Designing a nanobody against an archaeal thioredoxin domain-containing protein

Target sequence: MEEARDPDAFRRIVLESPEPAVVMFWATWCPFCRRFKSEFERLRDELRARFVSVFLDDESNPLWEDYAVDVVPTIALFRDGEIIERENGVLGYGIDRAMARAFADRAVRRLSGGIGSQPR

Starting nanobody, numbered sequentially rather than by an antibody scheme: QLQLVESGGGLVQAGGSLRLSCTASGRTGSMGWFRQGPGKEREFVARISAYLGSTYYADSVKGRFTISRDNAKNTLYLQMNSLKSEDTAVYYCAAGTPAVSFDDPSQLSWGKGTRVTVSS

This is the structural model for those sequences.
């Protein structure tokens, strides 16, 4: 599991890589994030993409605003420096197994489909 | 609200060239061009990714059109060469924030369009 602990690391690991990455935006102080970590690792076993945990513990981190992260955890599939799928956590609830499965299903379809070559 | 302003449209003879510009009012992820010809559905023309600068073109314009961006000016360009009457359309600039997928047109901001007419 790769880790990005600051915006410069996020840029190098996620944005500047042509390889797809499944990103978890999270904070260590968030109980719903800590509960979700095992489910995020289970997604890793199901998907062929890189998995990156992005630490938003610093509330001044610009990534909160840059990616409109209103609730943690939030997960997203990045490809070619762009979000192509996303699942936001629900305030007071987080991301449950059904939400994670829905995201994984969308991610599998995007990763198998050549999705960067022509938008619908 | 992201605002996009196109310019550079006009009347040009077949075989000629035009360059379109689009200036964005705020932070953008991927940017691209769409067009709508008379009596036709809006169609994708080209896009450029935010970080790697990867370009994607509709088959109908490959080899004739070049998309580029100037991040310092927050401006997107479309160089159109070897223009054909089939290229006659209103050309629309489209962009999302970094937080949204360019492949979901409902999440993009759109300019008002600039008209291109290619005469024989």
């Amino acid at each position: 599991m790769e880790e990005a602990r600051d915006p410069d690391a996020f840029r190098r690991i996620v944005l500047e890589s042509p390889e797809p990455a499944v990103v978890m935006f999270w904070a260590t102080w968030c109980p719903f994030c800590r509960r979700f970590k095992s489910e995020f690792e289970r997604l890793r076993d199901e998907l062929r993409a890189r998995f990156v945990s992005v630490f938003l513990d610093d509330e001044s981190n610009p990534l909160w605003e840059d990616y409109a992260v209103d609730v943690v955890p939030t997960i997203a599939l990045f490809r070619d420096g762009e979000i192509i799928e996303r699942e936001n956590g629900v305030l007071g609830y987080g991301i449950d197994r059904a939400m994670a499965r829905a995201f994984a299903d969308r991610a599998v379809r995007r990763l198998s489909g050549g999705i960067g070559s022509q938008p619908r | 609200q992201l605002q996009l302003v196109e310019s550079g449209g006009g009347l040009v003879q077949a075989g000629g060239s035009l360059r379109l510009s689009c200036t964005a009012s705020g932070r953008t992820g991927s940017m691209g061009w769409f067009r709508q010809g008379p009596g036709k559905e809006r169609e994708f023309v080209a896009r450029i990714s935010a970080y790697l600068g990867s370009t994607y073109y509709a088959d109908s314009v490959k080899g004739r059109f070049t998309i580029s961006r100037d991040n310092a000016k927050n401006t997107l360009y479309l160089q159109m060469n070897s223009l054909k009457s089939e290229d006659t359309a209103v050309y629309y600039c489209a962009a999302g924030t970094p937080a949204v997928s360019f492949d979901d047109p409902s999440q993009l901001s759109w300019g008002k369009g600039t008209r291109v007419t290619v005469s024989s």

All structures here, and all verdicts on whether a swap strengthens, weakens or preserves binding, are computed rather than measured.

1. Problem: What does A99K, in the binder's CDR3 loop, do to the starting design? Solution: The variant is predicted to bind much more weakly, so the starting design remains the baseline, the best design so far. Ala99 rests against target Tyr67 and makes a backbone hydrogen bond to target Arg86. With lysine there, the binder cannot be placed reliably on the target. A long, charged side chain probably does not fit where a methyl group sits.

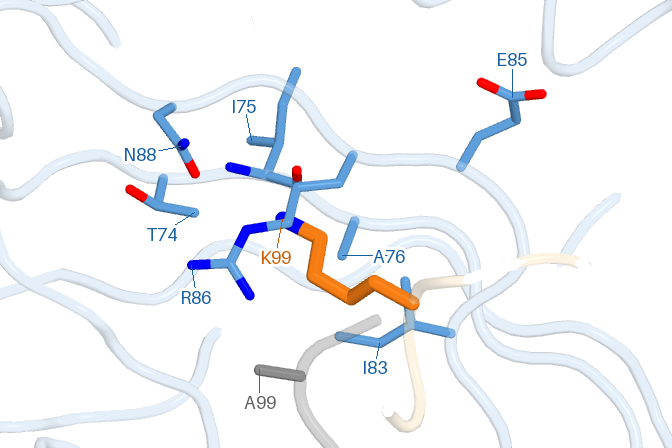
A99K laid onto the earlier design's pose, with the old side chain gray, the new one orange and target residues, including Ile83, Glu85 and Arg86, blue. In every panel, a dashed line is a polar contact in that particular model; only those that persist from model to model count as bonds in the text.

2. Problem: How does the binder take P98I, one position earlier in CDR3? Solution: It underperforms in silico, and the baseline stays. Pro98 lies against Tyr67 on a target helix, whereas the isoleucine variant has no dependable docking arrangement. Isoleucine is also nonpolar, so the missing ingredient may be the backbone restraint that proline's ring provides.

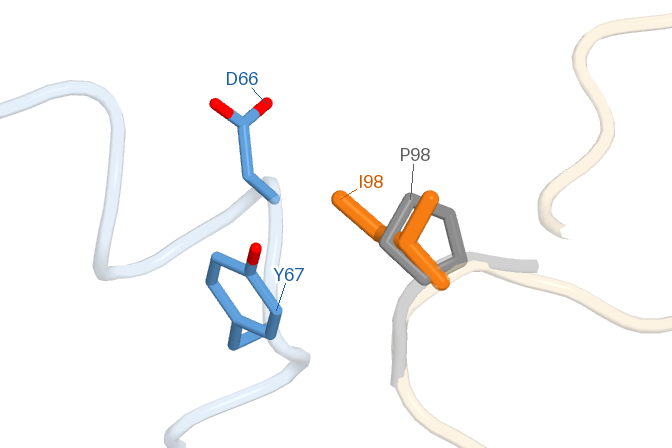
P98I beside target Asp66 and Tyr67.

3. Problem: What about an aromatic ring at the same binder position, P98Y? Solution: Predicted binding is far weaker, and the swap is dropped. Tyrosine could in principle stack on target Tyr67 in proline's place, but no trustworthy complex emerges. This again suggests that the loop depends on proline's shape.

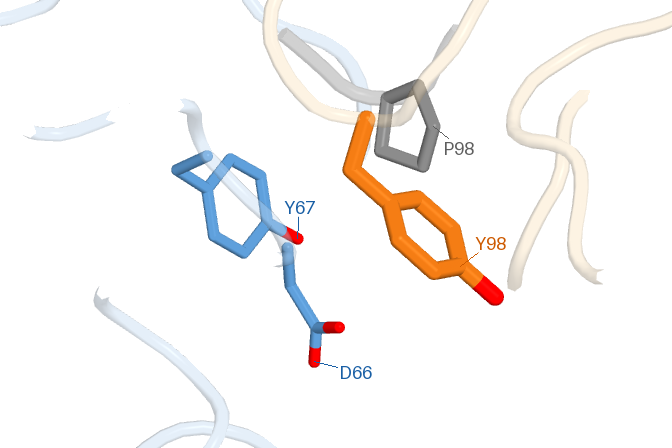
P98Y with target Asp66 and Tyr67.

4. Problem: What follows when R27A and S30R in CDR1 join S101G in CDR3? Solution: This is a much poorer predicted binder, and none of the swaps is kept. In the baseline, binder Arg27 forms a salt bridge with target Asp66, Ser30 hydrogen-bonds to target Glu82, and Ser101 leans on target Ile84. The variant's placement is too uncertain to read contacts from. A lost charge pair, crowding at position 30 or a looser CDR3 could each contribute, but their effects cannot be separated.

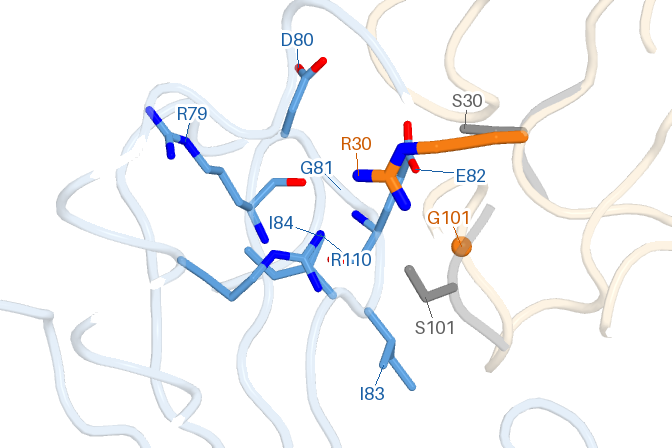
S30R and S101G laid onto the earlier design's pose, near target Asp80, Glu82, Ile84 and Arg110.

5. Problem: How does S54T, which adds a methyl group in CDR2, compare with the baseline? Solution: Predicted binding is essentially unchanged, so serine stays. Either side chain only grazes Asp80 in a target loop, which may be why the methyl matters little. Binder Ser30 gains a backbone hydrogen bond to target Glu82, with no evident benefit.

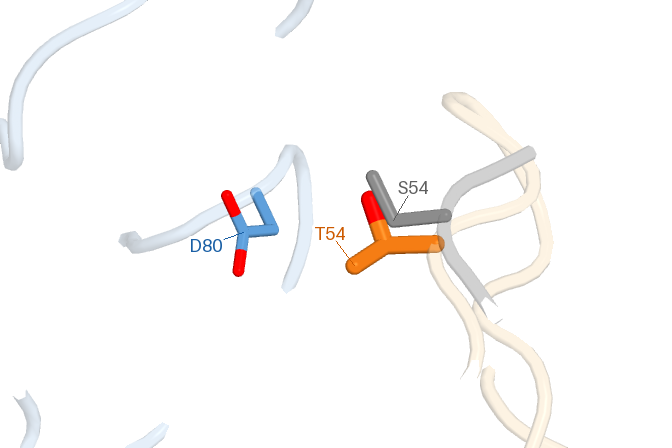
S54T next to target Asp80.

6. Problem: What comes of exchanging one positive side chain for another in CDR1, with R27K? Solution: The variant is predicted to bind more tightly and becomes the baseline. Like arginine, Lys27 lies against target Asp66 and pairs with its negative charge. Elsewhere, binder Phe102 gains a backbone hydrogen bond to target Glu82. The local contacts do not explain the improvement, though the smaller charged group may let the binder settle differently.

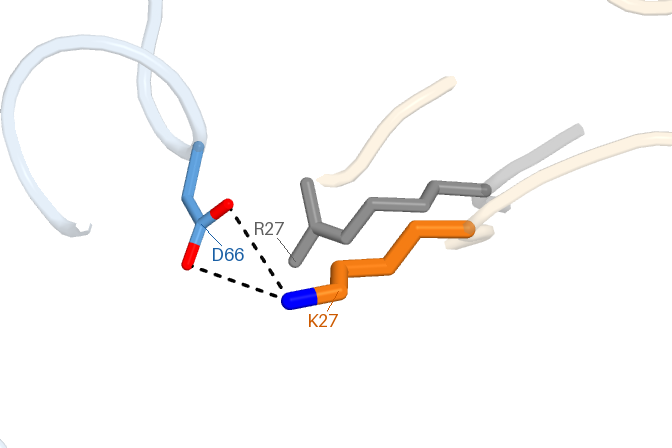
R27K alongside target Asp66.

7. Problem: What is the effect of L52Q, a nonpolar-to-polar swap in CDR2? Solution: The variant ties with the baseline in silico and is not adopted. Leu52 sits against target Glu16 and Pro18. Glutamine instead hydrogen-bonds to the backbone of target Leu15 and Ser17 and rests on target Asp80. The new polar contacts seem to be worth about as much as the packing they replace.

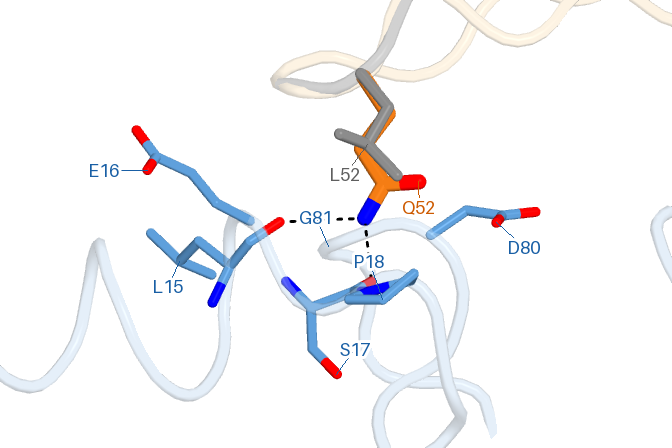
L52Q among target Leu15, Glu16, Ser17, Pro18 and Asp80.

8. Problem: How does P105V, late in CDR3, fare? Solution: It is predicted to improve binding and is carried forward. Pro105 only brushes target Arg120, while valine packs against both Pro119 and Arg120 at the target's C-terminus. Binder Ser101 also gains a hydrogen bond to target Glu82, and binder Asp103 gains a main-chain hydrogen bond with the backbone of target Arg120. The branched, nonpolar valine plausibly gives this tail a better surface to lie on.

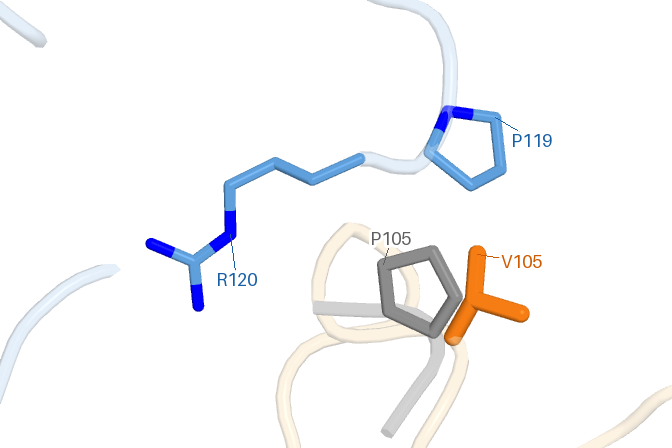
P105V with target Pro119 and Arg120.

9. Problem: What happens when Y51G removes an aromatic side chain from CDR2? Solution: Predicted binding holds about level, and the baseline is unchanged. Tyr51 contacts target Leu15, whereas glycine makes a backbone-to-backbone hydrogen bond with target Asp80. Meanwhile, binder Leu52 leaves target Pro18, binder Ala99 loses its bond to target Arg86, and binder Asp103 comes near the like-charged target Glu82. Gains and losses appear to cancel.

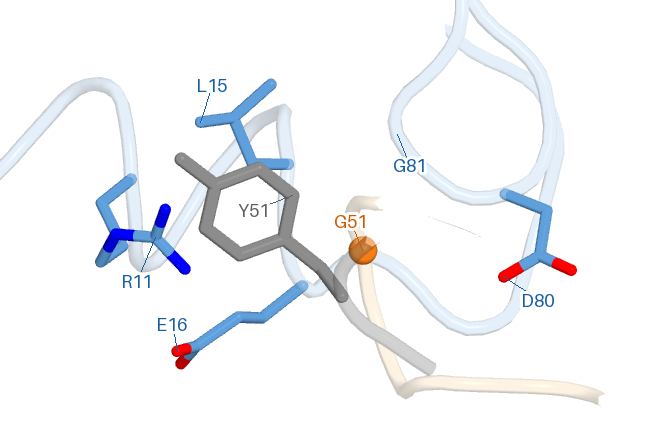
Y51G near target Leu15, Glu16, Asp80 and Gly81.

10. Problem: Does the CDR2 swap S49T alter the prediction? Solution: It gives a poorer predicted binder and is set aside. Ser49 hardly reaches target Asp80, while threonine presses on Glu82 in the adjoining target strand. Binder Ser101 and Phe102 lose their hydrogen bonds to that glutamate, with Ser101 now resting on target Ile84, and binder Leu52 loses target Pro18. In this version of CDR2, the added methyl may disturb the bonding around target Glu82.

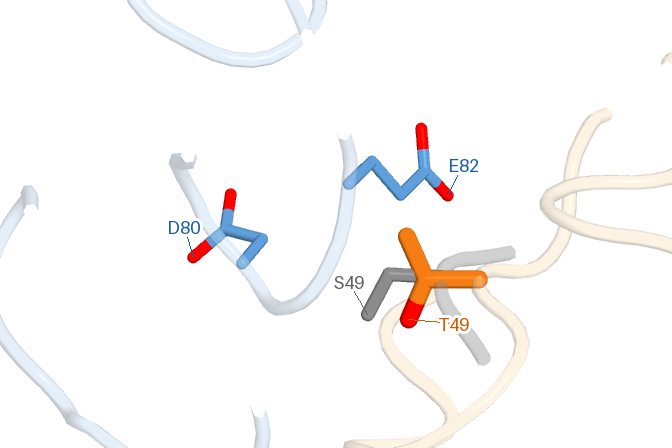
S49T beside target Asp80 and Glu82.

11. Problem: How do R47K, at the base of CDR2, and S101N in CDR3 perform together? Solution: The pair is predicted to impair binding, so neither swap is kept. Lys47 preserves arginine's salt bridge with target Glu82. Asn101 gives up serine's hydrogen bond to that glutamate, instead touching target Ile84 and bonding to its backbone. Binder Asp103 ends up close to target Glu82, and binder Leu52 loses target Pro18. A less favorable environment for the glutamate could be the cost, but neither swap can be blamed alone.

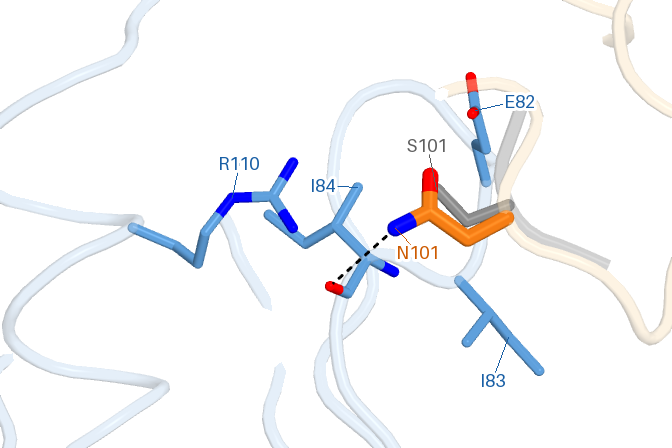
S101N with target Glu82, Ile83, Ile84 and Arg110.

12. Problem: What does a compact, branched side chain do in CDR3, as P98V? Solution: The variant underperforms in silico by a wide margin, and proline stays. Valine still meets target Tyr67, but binder Lys27 no longer packs against target Asp66, binder Leu52 leaves target Pro18, and binder Ser101 trades its bond to target Glu82 for contact with target Ile84. New packing and hydrogen bonding between binder Tyr51 and target Glu16 do not compensate. Such scattered changes suggest that proline helps set how the whole binder sits.

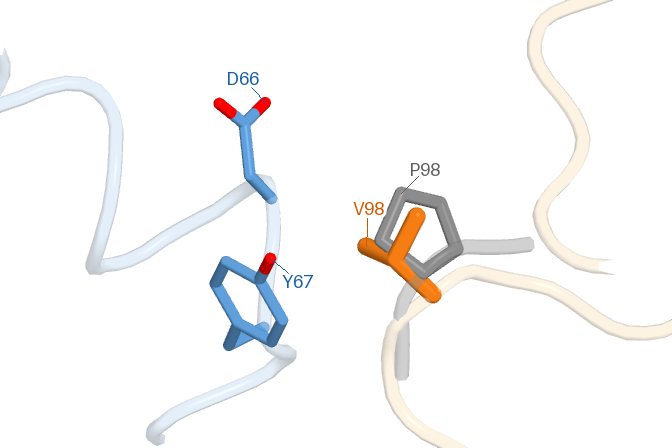
P98V next to target Asp66 and Tyr67.

13. Problem: What results from pairing S54Q in CDR2 with D103M in CDR3? Solution: Predicted binding is weaker, and the baseline stands. Gln54 makes fuller contact with target Asp80 than serine does. Met103 spreads over target Ile84, Arg110 and Ser117 through Pro119, keeps the backbone bond with target Arg120 and adds one to Arg110, but it cannot form aspartate's salt bridge with target Arg110. Binder Tyr51 and Ser101 gain contacts with target Glu16 and Ile83, respectively, while binder Lys27, Phe44 and Leu52 lose packing and binder Arg47 nears the positive target Arg79. Poorer charge pairing may outweigh the added contact, although neither swap is tested alone.

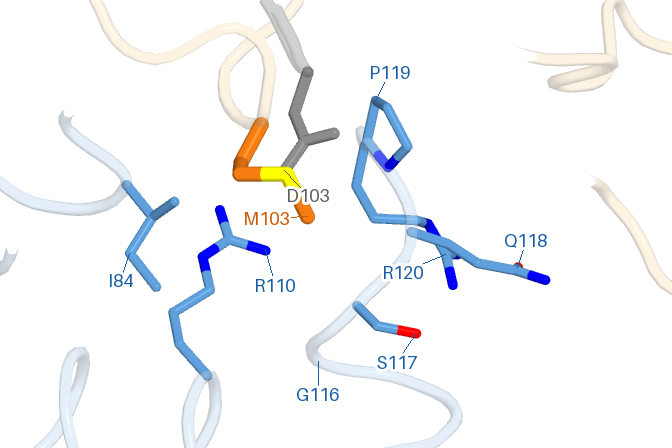
D103M amid target Ile84, Arg110 and Gly116 through Arg120.

14. Problem: How does S30G in CDR1 behave in combination with Y51G and S54T in CDR2? Solution: The variant outperforms the baseline in silico, and all three swaps go forward. Gly30 only skims target Glu82, to which serine hydrogen-bonds, but binder Ala50 now lies against that glutamate and bonds to it through the backbone. Gly51 exchanges tyrosine's contact with target Leu15 for a backbone-to-backbone bond with target Asp80, and Thr54 turns a glancing contact with that aspartate into a hydrogen bond. Binder Ser101 and Phe102 lose their bonds to target Glu82, and binder Leu52 loses target Pro18. Smaller side chains may let CDR2 close in on the target loop. Y51G and S54T are each neutral on earlier baselines, so the gain could come from S30G or from the combination.

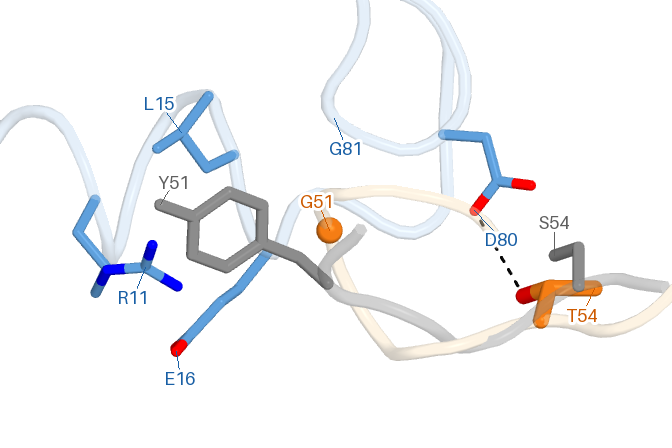
Y51G and S54T near target Leu15, Glu16, Asp80 and Gly81.

15. Problem: What do S49T and L52Q do together in this CDR2? Solution: They yield a better predicted binder, which becomes the baseline. Thr49 keeps the hydrogen bond and packing that serine now makes with target Asp80. Where Leu52 touches target Glu16, Gln52 lies on target Asp80 and adds a backbone hydrogen bond to it. Binder Ser101 loses a bond to the backbone of target Ile83. Singly, on earlier baselines, S49T is unfavorable and L52Q neutral, so the remodelled loop or the pairing itself probably changes what they can do.

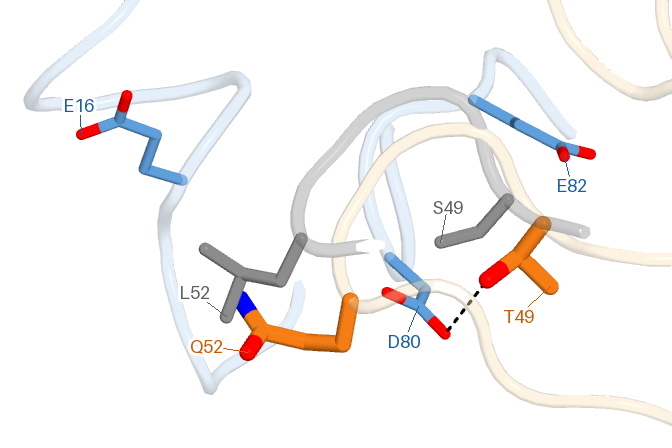
L52Q and S49T with target Glu16, Asp80 and Glu82.

16. Problem: How does the binder respond to a phenyl ring in CDR3, with P98F? Solution: It is predicted to bind more weakly, and the swap is discarded. Phenylalanine keeps proline's contact with target Tyr67 and extends to target Asp66, while binder Lys27 loses its packing against that aspartate. The ring may intrude on the lysine, but the poorer results for every replacement tried here point more broadly to a need for proline's geometry.

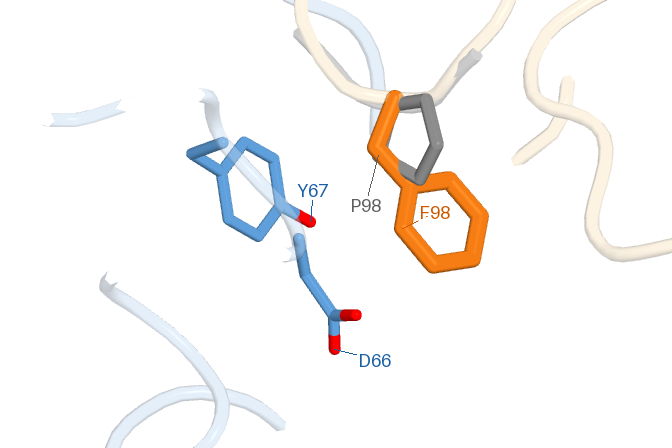
P98F alongside target Asp66 and Tyr67.

The best design overall is variant 15, which carries R27K, S30G, S49T, Y51G, L52Q, S54T and P105V. It is predicted to bind far more tightly than the starting nanobody, and its interface is modelled with confidence.

Final sequence: QLQLVESGGGLVQAGGSLRLSCTASGKTGGMGWFRQGPGKEREFVARITAGQGTTYYADSVKGRFTISRDNAKNTLYLQMNSLKSEDTAVYYCAAGTPAVSFDDVSQLSWGKGTRVTVSS

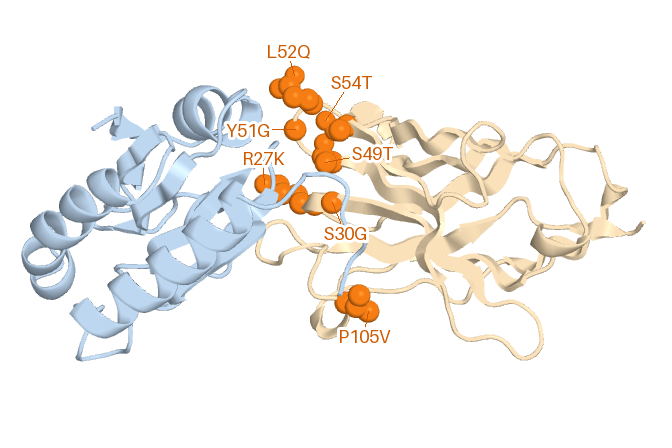
The whole final complex, with the target pale blue, the binder pale orange and the side chains that differ from the start as orange spheres.

What does this target want from a binder? The predictions favor close hydrogen bonding around target Asp80 and Glu82. Binder Thr49 and Thr54 offer small hydroxyl-bearing side chains to the aspartate, while Gly51 and Gln52 make backbone bonds to it. The glutamate takes a salt bridge from binder Arg47 and, in the final model, backbone bonds from binder Gly30 and Ala50. The swaps in this patch help as groups, and none is shown to help alone.

Around that patch, the predictions favor complementary charges, with binder Lys27 facing target Asp66 and binder Asp103 facing target Arg110. They also favor compact nonpolar residues, binder Pro98 and Ala99, on target Tyr67, and a hydrophobic surface of binder Val105, Phe34, Phe44 and Phe102 against target Pro119. They argue against replacing binder Pro98 or putting a long, charged side chain at position 99. Less certainly, since the evidence comes from combined swaps, they also argue against removing the binder's charges at 27 and 103 or changing its Ser101.